The target is a cystatin domain from the snake Pseudonaja textilis: GGLSPRSVTDPDVQKAAEFAVQEYNSLSTNAYYYKQLRIVEAQSQVVAGAKYYLTMELMKTKCAKATGKPKVYKEIQNCELPPKAQQEKLTCHFQVWSRPW

The starting binder is an antibody Fv, made of VH and VL: VH: QVQLVQSGAEVKKPGSSVKVSCKASGGTLSGHAVSWVRQAPGQGLEWMGGIVPIDGTTNYAQKFQGRVTITADESTSTAYMELSSLRSEDTAVYYCARDTGARYSLTNALAVWGQGTLVTVSS VL: AIRMTQSPSSVSASVGDRVTITCRASQGSFFGVAWYQQKPGRAPKLLISTGSRLESGVPSRFSGGGSGRGFTLTISSLQLEDFATYYCQQEYLITLTFGQGTKVEIK

The two are predicted to dock like this:
Amino acid sequence: GGLSPRSVTDPDVQKAAEFAVQEYNSLSTNAYYYKQLRIVEAQSQVVAGAKYYLTMELMKTKCAKATGKPKVYKEIQNCELPPKAQQEKLTCHFQVWSRPW
Amino acid sequence: QVQLVQSGAEVKKPGSSVKVSCKASGGTLSGHAVSWVRQAPGQGLEWMGGIVPIDGTTNYAQKFQGRVTITADESTSTAYMELSSLRSEDTAVYYCARDTGARYSLTNALAVWGQGTLVTVSS
Amino acid sequence: AIRMTQSPSSVSASVGDRVTITCRASQGSFFGVAWYQQKPGRAPKLLISTGSRLESGVPSRFSGGGSGRGFTLTISSLQLEDFATYYCQQEYLITLTFGQGTKVEIK
């Protein structure tokens, strides 16, 4: 099937976005965590489960990826942003396949 | 460790059909996406389609739409691919492959592959 | 439909060489591609599942990189067992597309 618009406030959309932010930070070689600013657009596709297509704005934070335990979504979202002159916004496009079983 | 075991090689005449099986041993297909990928002699990999056996959802590459049928039997952990109206260009090794079945994933990558089934189409 | 174009089509290299294979998508990627290794007569083997994530048991000399439309697979110090054909793969709208392959040969 085709893509259908989804509310960015939908709990399932929010969970897909959470996963995307965690995966982005896990895969990125940047020395700092990037946190979610907002979900710009969300769409879904009916498959086994759901596949979400998310356009999201992320922002570099002051939290370094130092040695130690990796941060989870809630911890990443609590990271402070740098001063406005140093802020670097990133627009990312994710697709997240959610299979809840 | 899971293994995907495919049915044996086949020799077919043009215009006929072939059905290749793919059985999971030491694991299951339930909760995974299963793809069929073929490779003609000396050529690259070509995705044909896939199925998610838990609800029967299928998707086919446009090139094969109308000629390929992919099915699964959850009770036997076996997937099938049937290709009809065979021609000599369909001579290839046909692979089944399974993804990880992760609850959340960004990419549908094929983690476990069957050994391949050679299908030769000649008159 | 998305086209995946690999370059080079083949490369001749010696043990110990650094080899880089590139893969370009005709449309934007949703955060990476998968990479596979295939030896003659064998099924493909998944090396990297999402852009840069190595699969279990894959040597650390393999690395993935890139984003958007351009992706790379790098072998930092080629070993004898690395002579094979390599494929990239993208997934979009539950459709999988493979690159045409890159053959890495002994010089």

The site spans a helix bearing F19, E23 and L27, strands bearing Q45, K51, Y53 and H93 to S98, and loops bearing V47, R99 and W101. Binder residues are marked VH or VL, and unmarked residues are the target's. Numbering runs sequentially along each chain, without an antibody scheme. All structures and binding outcomes here are computed, not measured. Each mutant is built on and compared with the template, the best design so far.

## Mutant 1

What do VH G31N and VL I94F do to the starting design?

They are predicted to improve binding, and the mutant becomes the template. In CDR-L3, VL I94 meets only V47, whereas the broader phenylalanine also reaches Q45, K51 and W97. In CDR-H1, VH G31 only grazes the target, while asparagine hydrogen-bonds to W101 and, through its backbone, to R99. Both appear to fill unused space, so either could supply the gain.

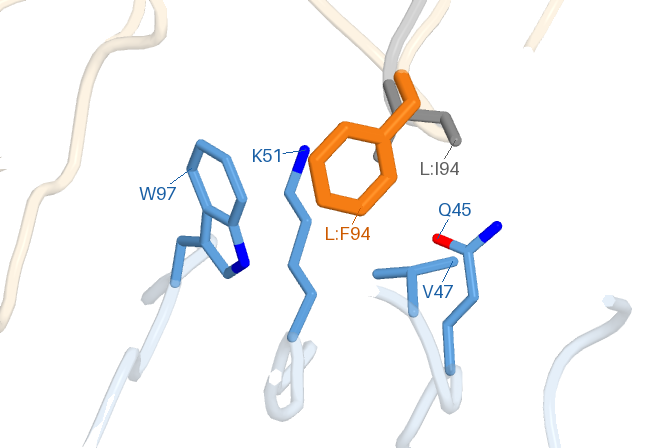
VL I94F near Q45, V47, K51 and W97, with the old side chain gray, the new one orange and target residues blue. Only one of the repeated predictions is pictured each time, with dashes for its possible hydrogen bonds; the description keeps to bonds found in a majority of the models.

## Mutant 2

How does the template respond to VH A33F/Y104W?

The pair comes out ahead in the prediction and is carried forward. At VH 104 in CDR-H3, tryptophan keeps tyrosine's contacts with F19 and S98 and adds K15, A16 and V96, bridging helix and strand. VH F33 offers W97 an aromatic face in place of a methyl group, and VH N108 now touches W97 too. Greater nonpolar burial is a plausible explanation.

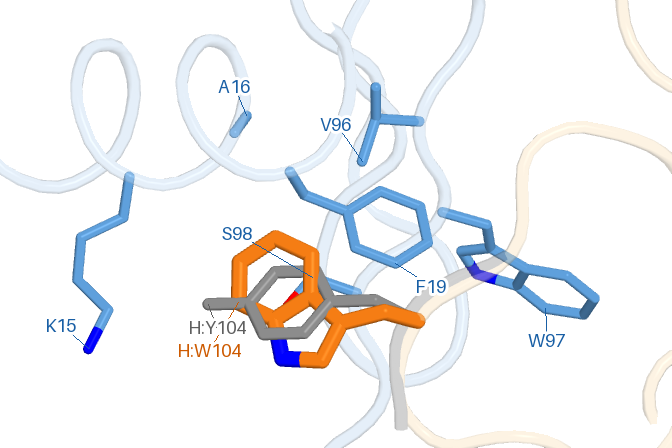
VH Y104W with K15, A16, F19, V96, W97 and S98.

## Mutant 3

What follows from VL R53A/Y92R?

The mutant ranks lower and is dropped. VL R53 in CDR-L2 forms a salt bridge with E23 and lies against L27, but alanine reaches neither. The arginine introduced at VL 92 gives up tyrosine's contact with Y53 and only brushes Q95. The positive charge has effectively moved from an acidic partner to a place without one.

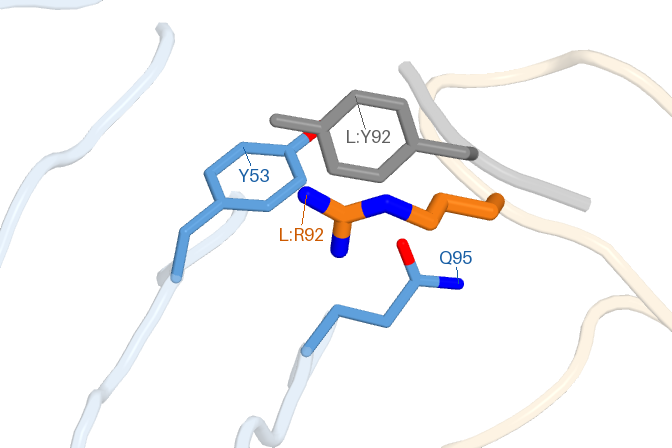
VL Y92R beside Y53 and Q95.

## Mutant 4

How do VH N108K and VL T50Q fare?

They bring a large predicted loss, so the template stands. Lysine at VH 108 still touches W97, but puts a charge near K51, which may be unfavorable. The compact VL T50 rests against L27, whereas the longer, more polar glutamine only skims L27 and E23. CDR-H2 also rearranges its contacts with V47 and A48.

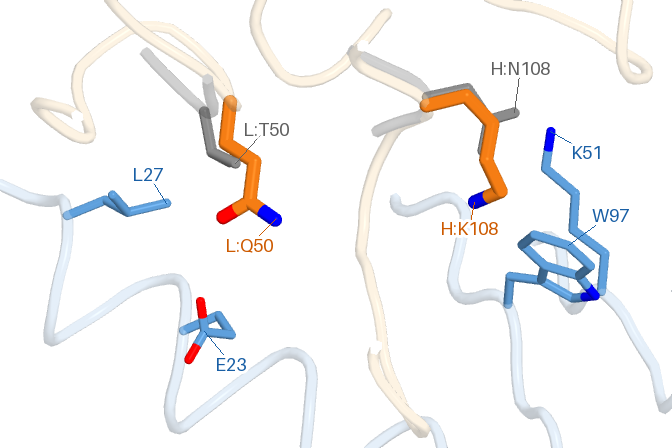
VH N108K and VL T50Q with E23, L27, K51 and W97.

## Mutant 5

What is the effect of VH G101R with VL R53H?

The combination is predicted to impair binding severely and is discarded. VH R101 gains contact with W101 and hydrogen-bonds to its backbone. However, the shorter, mostly neutral histidine at VL 53 loses both E23 and L27, and VL E91 loses its salt bridge with K51 and its backbone bond to Q95. These losses seem to outweigh the new contacts.

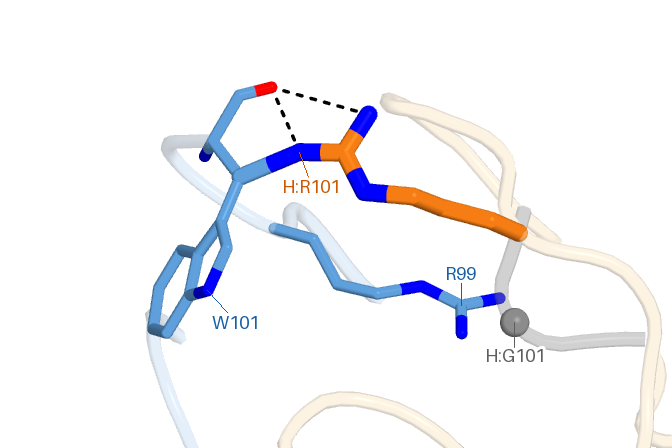
VH G101R next to R99 and W101.

## Mutant 6

Where does VL R53Y/F94G rank?

It ranks far lower than the template, which stays. Glycine strips away the ring that spans Q45, V47, K51 and W97, leaving only a faint touch on K51. Tyrosine at VL 53 stays near E23 but cannot supply a salt bridge. The light chain thus loses contacts on both sheet and helix, and either could be costly.

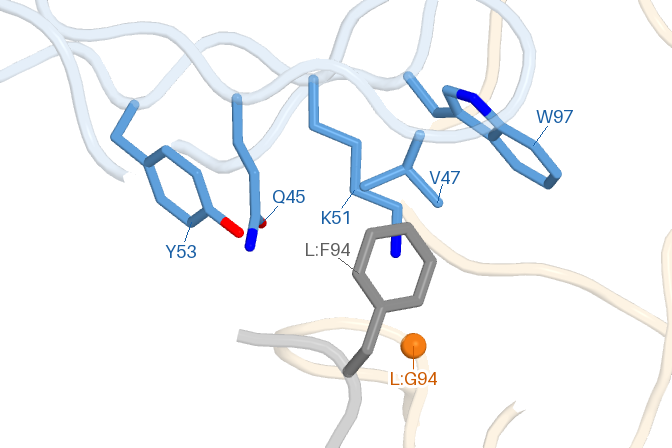
VL F94G with Q45, V47, K51, Y53 and W97.

## Mutant 7

What happens with VH A102G and VL G51V/E91D?

The result is a predicted gain, and this becomes the template. VH G102 keeps alanine's backbone bond to R99, and VL V51 adds a light touch on L27. The shorter VL D91 retains its hydrogen bonds to Q95 but gives up the K51 salt bridge. Elsewhere, VH S105 bonds to R99 and VL S29 pairs backbones with H93. The substituted residues gain little themselves, so the benefit may come from how the loops settle.

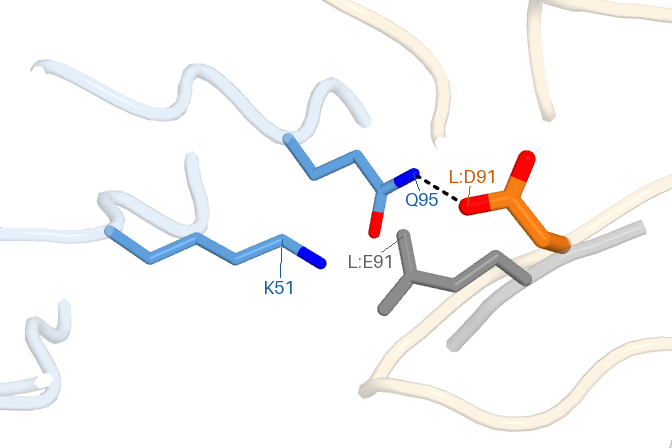
VL E91D beside K51 and Q95.

## Mutant 8

How does the prediction treat VH H32N/L106Y with VL S29R?

The mutant comes out behind and is not kept. VH L106 nestles against F19, A20 and E23 while its backbone bonds to Q95. Tyrosine keeps only E23 and adds F94, suggesting a poorer fit against the helix. VL R29 in CDR-L1 loses the backbone pairing with H93, while VH 32 remains peripheral.

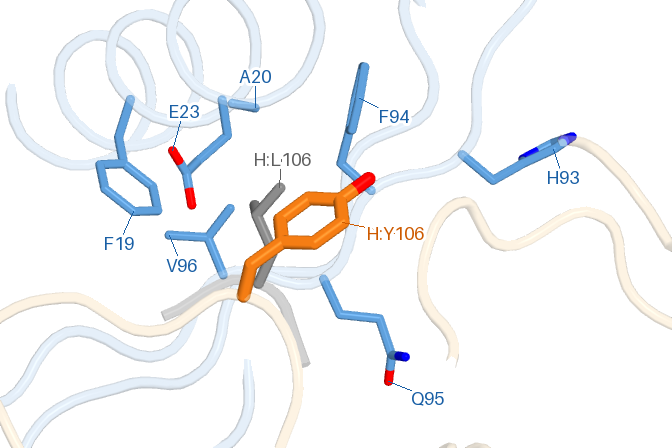
VH L106Y among F19, A20, E23 and H93 to V96.

## Mutant 9

What comes of VH F33V with VL S29D/R53Y?

The set is predicted to be very damaging, leaving the template unchanged. Valine at VH 33 still meets W97, though with a smaller, nonaromatic surface. VL D29 hydrogen-bonds to H93, but the backbone pairing is gone. VL Y53 preserves contact with L27 without the E23 salt bridge, hinting that packing alone cannot replace the arginine.

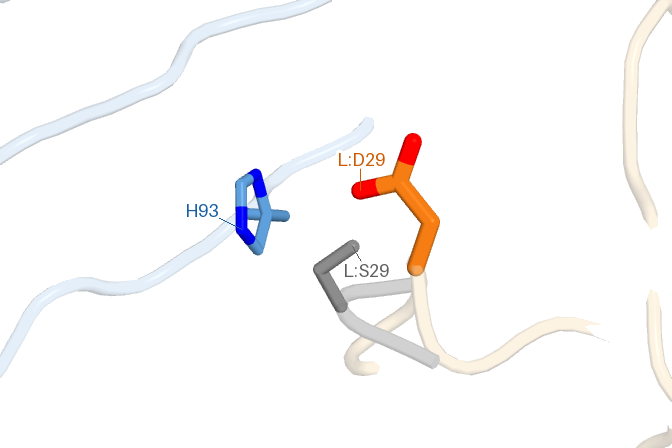
VL S29D near H93, with the old binder laid onto the new pose.

## Mutant 10

How do VH D99N/L106F and VL L93Y compare with the template?

They rank lower and are set aside. VH F106 extends leucine's reach to L27, F94 and V96 but loses the backbone bond to Q95. VL Y93 keeps L3 and Y53, adding Q45 and a bond to the G1 backbone. Meanwhile, neutral VH N99 forfeits the salt bridge with R99. That charge pair may be worth more than the extra packing.

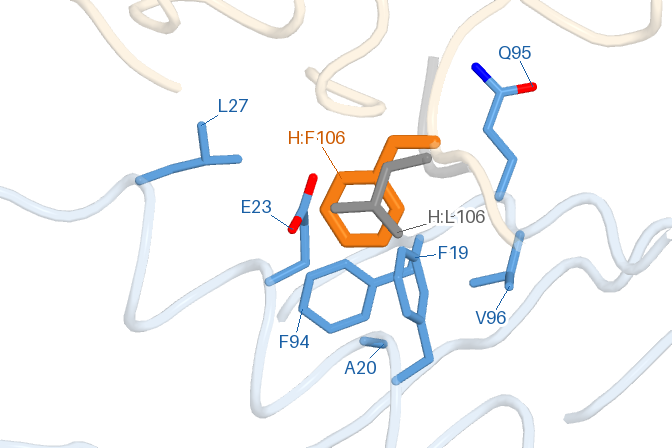
VH L106F with F19, A20, E23, L27, F94, Q95 and V96.

## Mutant 11

What does VH R103Y do alongside VL F30L/S52R?

The trio gives a predicted loss and is dropped. VH Y103 keeps the backbone pairing with R99 and adds P100. VL L30 trades packing against H93 for a backbone pairing with it, and reaches Y24, C92 and F94. VL R52 still bonds to the L27 backbone. These contacts do not explain the loss, though the backbone bonds from VH L106 to Q95 and VL S29 to H93 disappear.

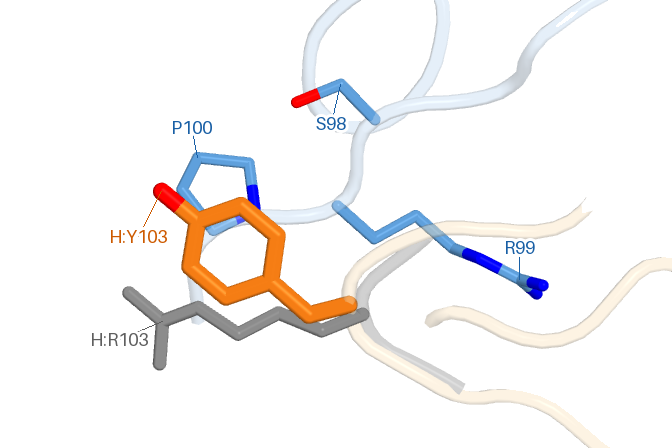
VH R103Y beside S98, R99 and P100.

## Mutant 12

What is the outcome of VL S52D/Y92N/F94S?

It falls far behind in the prediction and is discarded. No reliable binding geometry emerges, so new contacts cannot be read. In the template, VL Y92 covers Y53, H93 and Q95, VL F94 covers the patch around V47, and VL S52 bonds to the L27 backbone. Small polar replacements for both rings probably remove much of CDR-L3's grip, and aspartate is a poor partner for a backbone carbonyl.

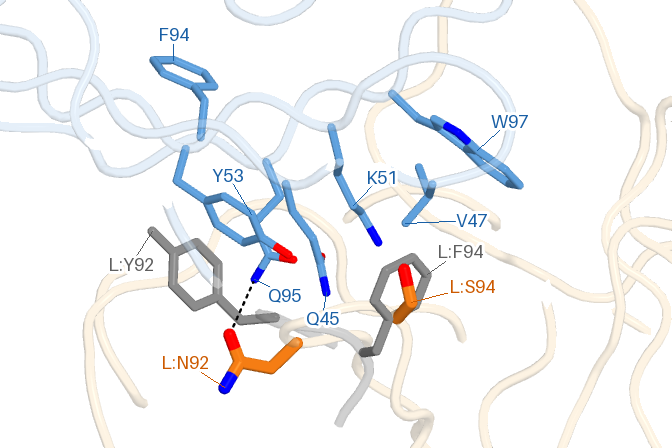
VL F94S and Y92N with Q45, V47, K51, Y53, F94, Q95 and W97.

## Mutant 13

How does VL V51G/F94L perform?

It is predicted to impair binding, and the template remains. Leucine at VL 94 holds V47 and W97 but no longer reaches Q45 or K51, suggesting that a ring's breadth matters as well as its hydrophobicity. Restoring glycine at VL 51 also removes the slight contact with L27. The salt bridge from VL 91 to K51 returns without rescuing the mutant.

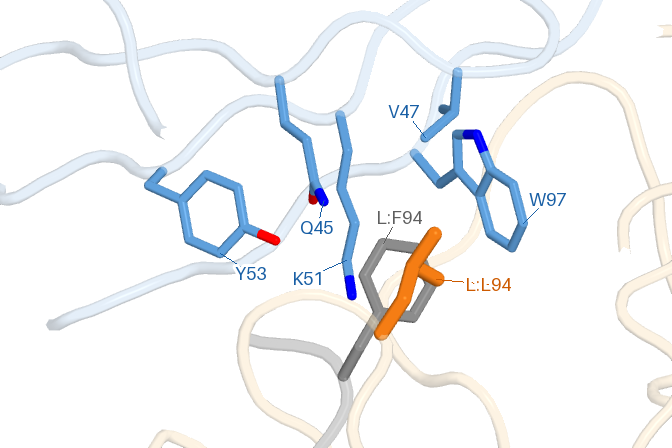
VL F94L with Q45, V47, K51, Y53 and W97.

## Mutant 14

What results from VH G102F with VL S52R/Y92F?

The mutant ranks lower and is not retained. Though it lacks only a hydroxyl, VL F92 loses Y53 and H93 and just grazes Q95, so the hydroxyl may help seat the ring. VL R52 touches L27 without serine's hydrogen bond. VH F102 keeps the backbone bond to R99, but its ring finds no partner.

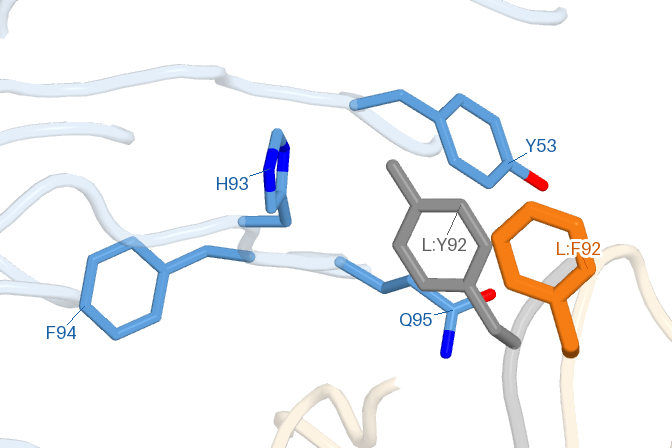
VL Y92F near Y53, H93, F94 and Q95.

## Mutant 15

Where do VH D99Y/L106M and VL F30Y leave the design?

They leave it far behind in the prediction, so the template holds. VH Y99 lies against W97 and R99 but cannot form aspartate's salt bridge. VH M106 adds F94 and V96 while losing the backbone bond to Q95, and VL Y30 spreads from H93 to Y53, F94 and Q95. As in mutant 10, wider packing apparently fails to repay lost polar pairings.

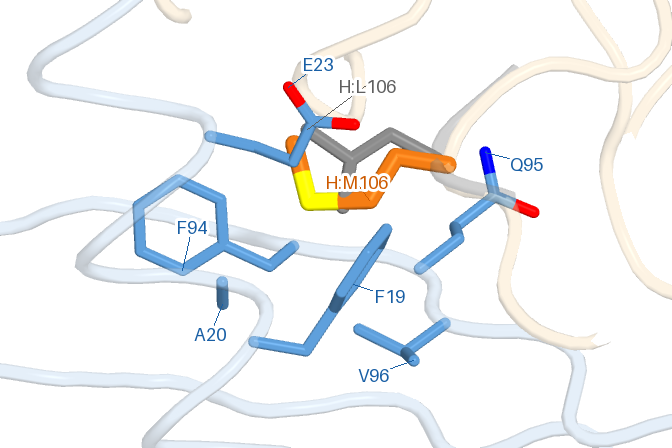
VH L106M with F19, A20, E23, F94, Q95 and V96.

## Mutant 16

What is the effect of VL F31N/S52A?

The pair is predicted to be damaging and is dropped. VL F31 sits at the end of the helix against Y24, L27, S28 and F94, of which the smaller, polar asparagine keeps only F94. Alanine at VL 52 touches L27 but has no hydroxyl to bond with its backbone. Both probably loosen the hold on this corner.

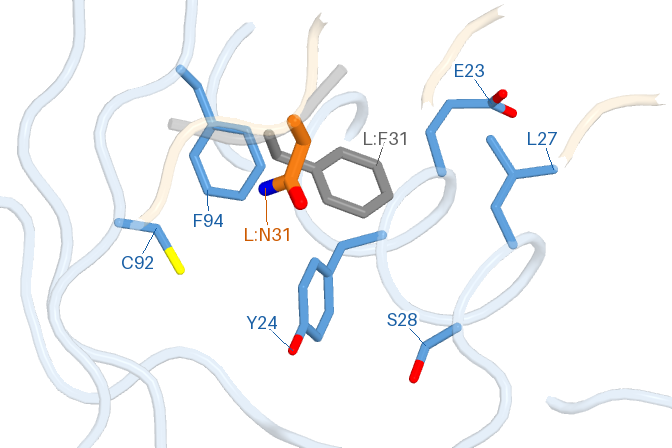
VL F31N with E23, Y24, L27, S28, C92 and F94.

## Mutant 17

How does VH N31G/V52I/W104Y rank?

It ranks below the template, which is kept. Glycine at VH 31 retains the backbone bond to R99 but loses W101, and tyrosine at VH 104 no longer reaches A16. In CDR-H2, VH I52 keeps W97 but loses V47. The result fits a benefit from VH N31 and W104, although the isoleucine could also be responsible.

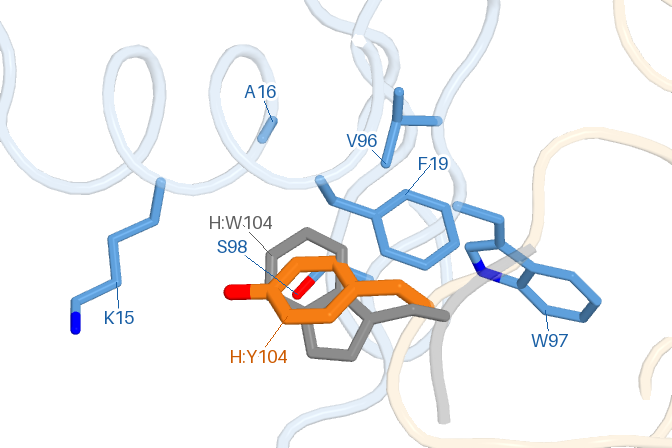
VH W104Y with K15, A16, F19, V96, W97 and S98.

## Mutant 18

What do VH F33T and VL F31W produce?

They produce a large predicted loss and are not adopted. Threonine at VH 33 makes only glancing contact with W97 and R99, and the CDR-H2 contacts shift. VL W31 keeps Y24, L27 and F94, swaps S28 for E23 and pairs backbones with H93. With that position still well engaged, losing the ring against W97 is the likelier cause.

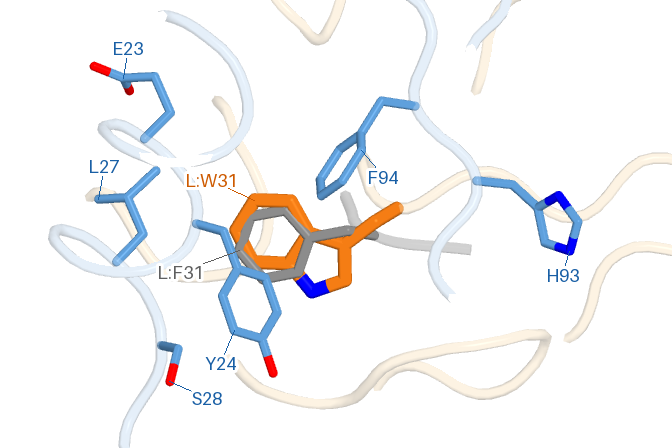
VL F31W with E23, Y24, L27, S28, H93 and F94.

## What the target wants

The best design is mutant 7, which carries VH G31N/A33F/A102G/Y104W and VL G51V/E91D/I94F. It ranks far higher than the start, with a confidently predicted interface.

Its sequence is: VH: QVQLVQSGAEVKKPGSSVKVSCKASGGTLSNHFVSWVRQAPGQGLEWMGGIVPIDGTTNYAQKFQGRVTITADESTSTAYMELSSLRSEDTAVYYCARDTGGRWSLTNALAVWGQGTLVTVSS VL: AIRMTQSPSSVSASVGDRVTITCRASQGSFFGVAWYQQKPGRAPKLLISTVSRLESGVPSRFSGGGSGRGFTLTISSLQLEDFATYYCQQDYLFTLTFGQGTKVEIK

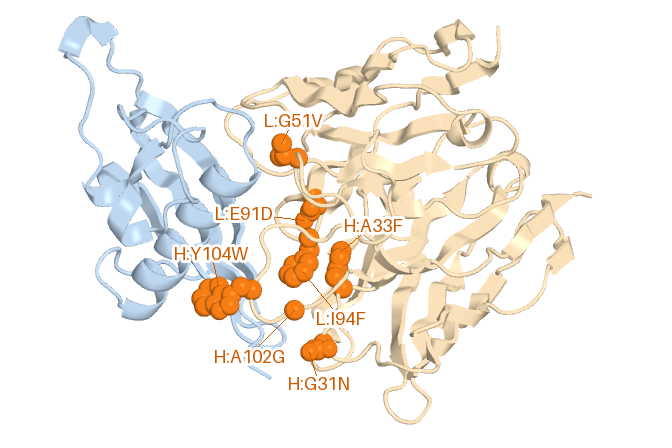
The final complex, with the target pale blue, the binder pale orange and side chains that differ from the start as orange spheres.

Since no substitution is tested alone, preferences at single positions are inferences. The predictions favor broad aromatic side chains: phenylalanine at VH 33 against W97, at VL 94 over V47 and W97, and at VL 31 near Y24 and L27, tryptophan at VH 104 beside A16 and F19, and tyrosine at VL 92 against Y53. They also favor two charge pairs, VL R53 with E23 and VH D99 with R99, as every mutant replacing either binder residue ranks lower. The salt bridge to K51 appears dispensable.

Around these anchors, the favored designs keep leucine at VH 106 against the helix, asparagine at VH 31 beside W101, and small polar residues at VL 29, 50 and 52. They also preserve backbone hydrogen bonds to H93, Q95, W97 and R99. The predictions weigh against shrinking the aromatic anchors, removing either charge pair, or adding bulk at the cost of those backbone bonds.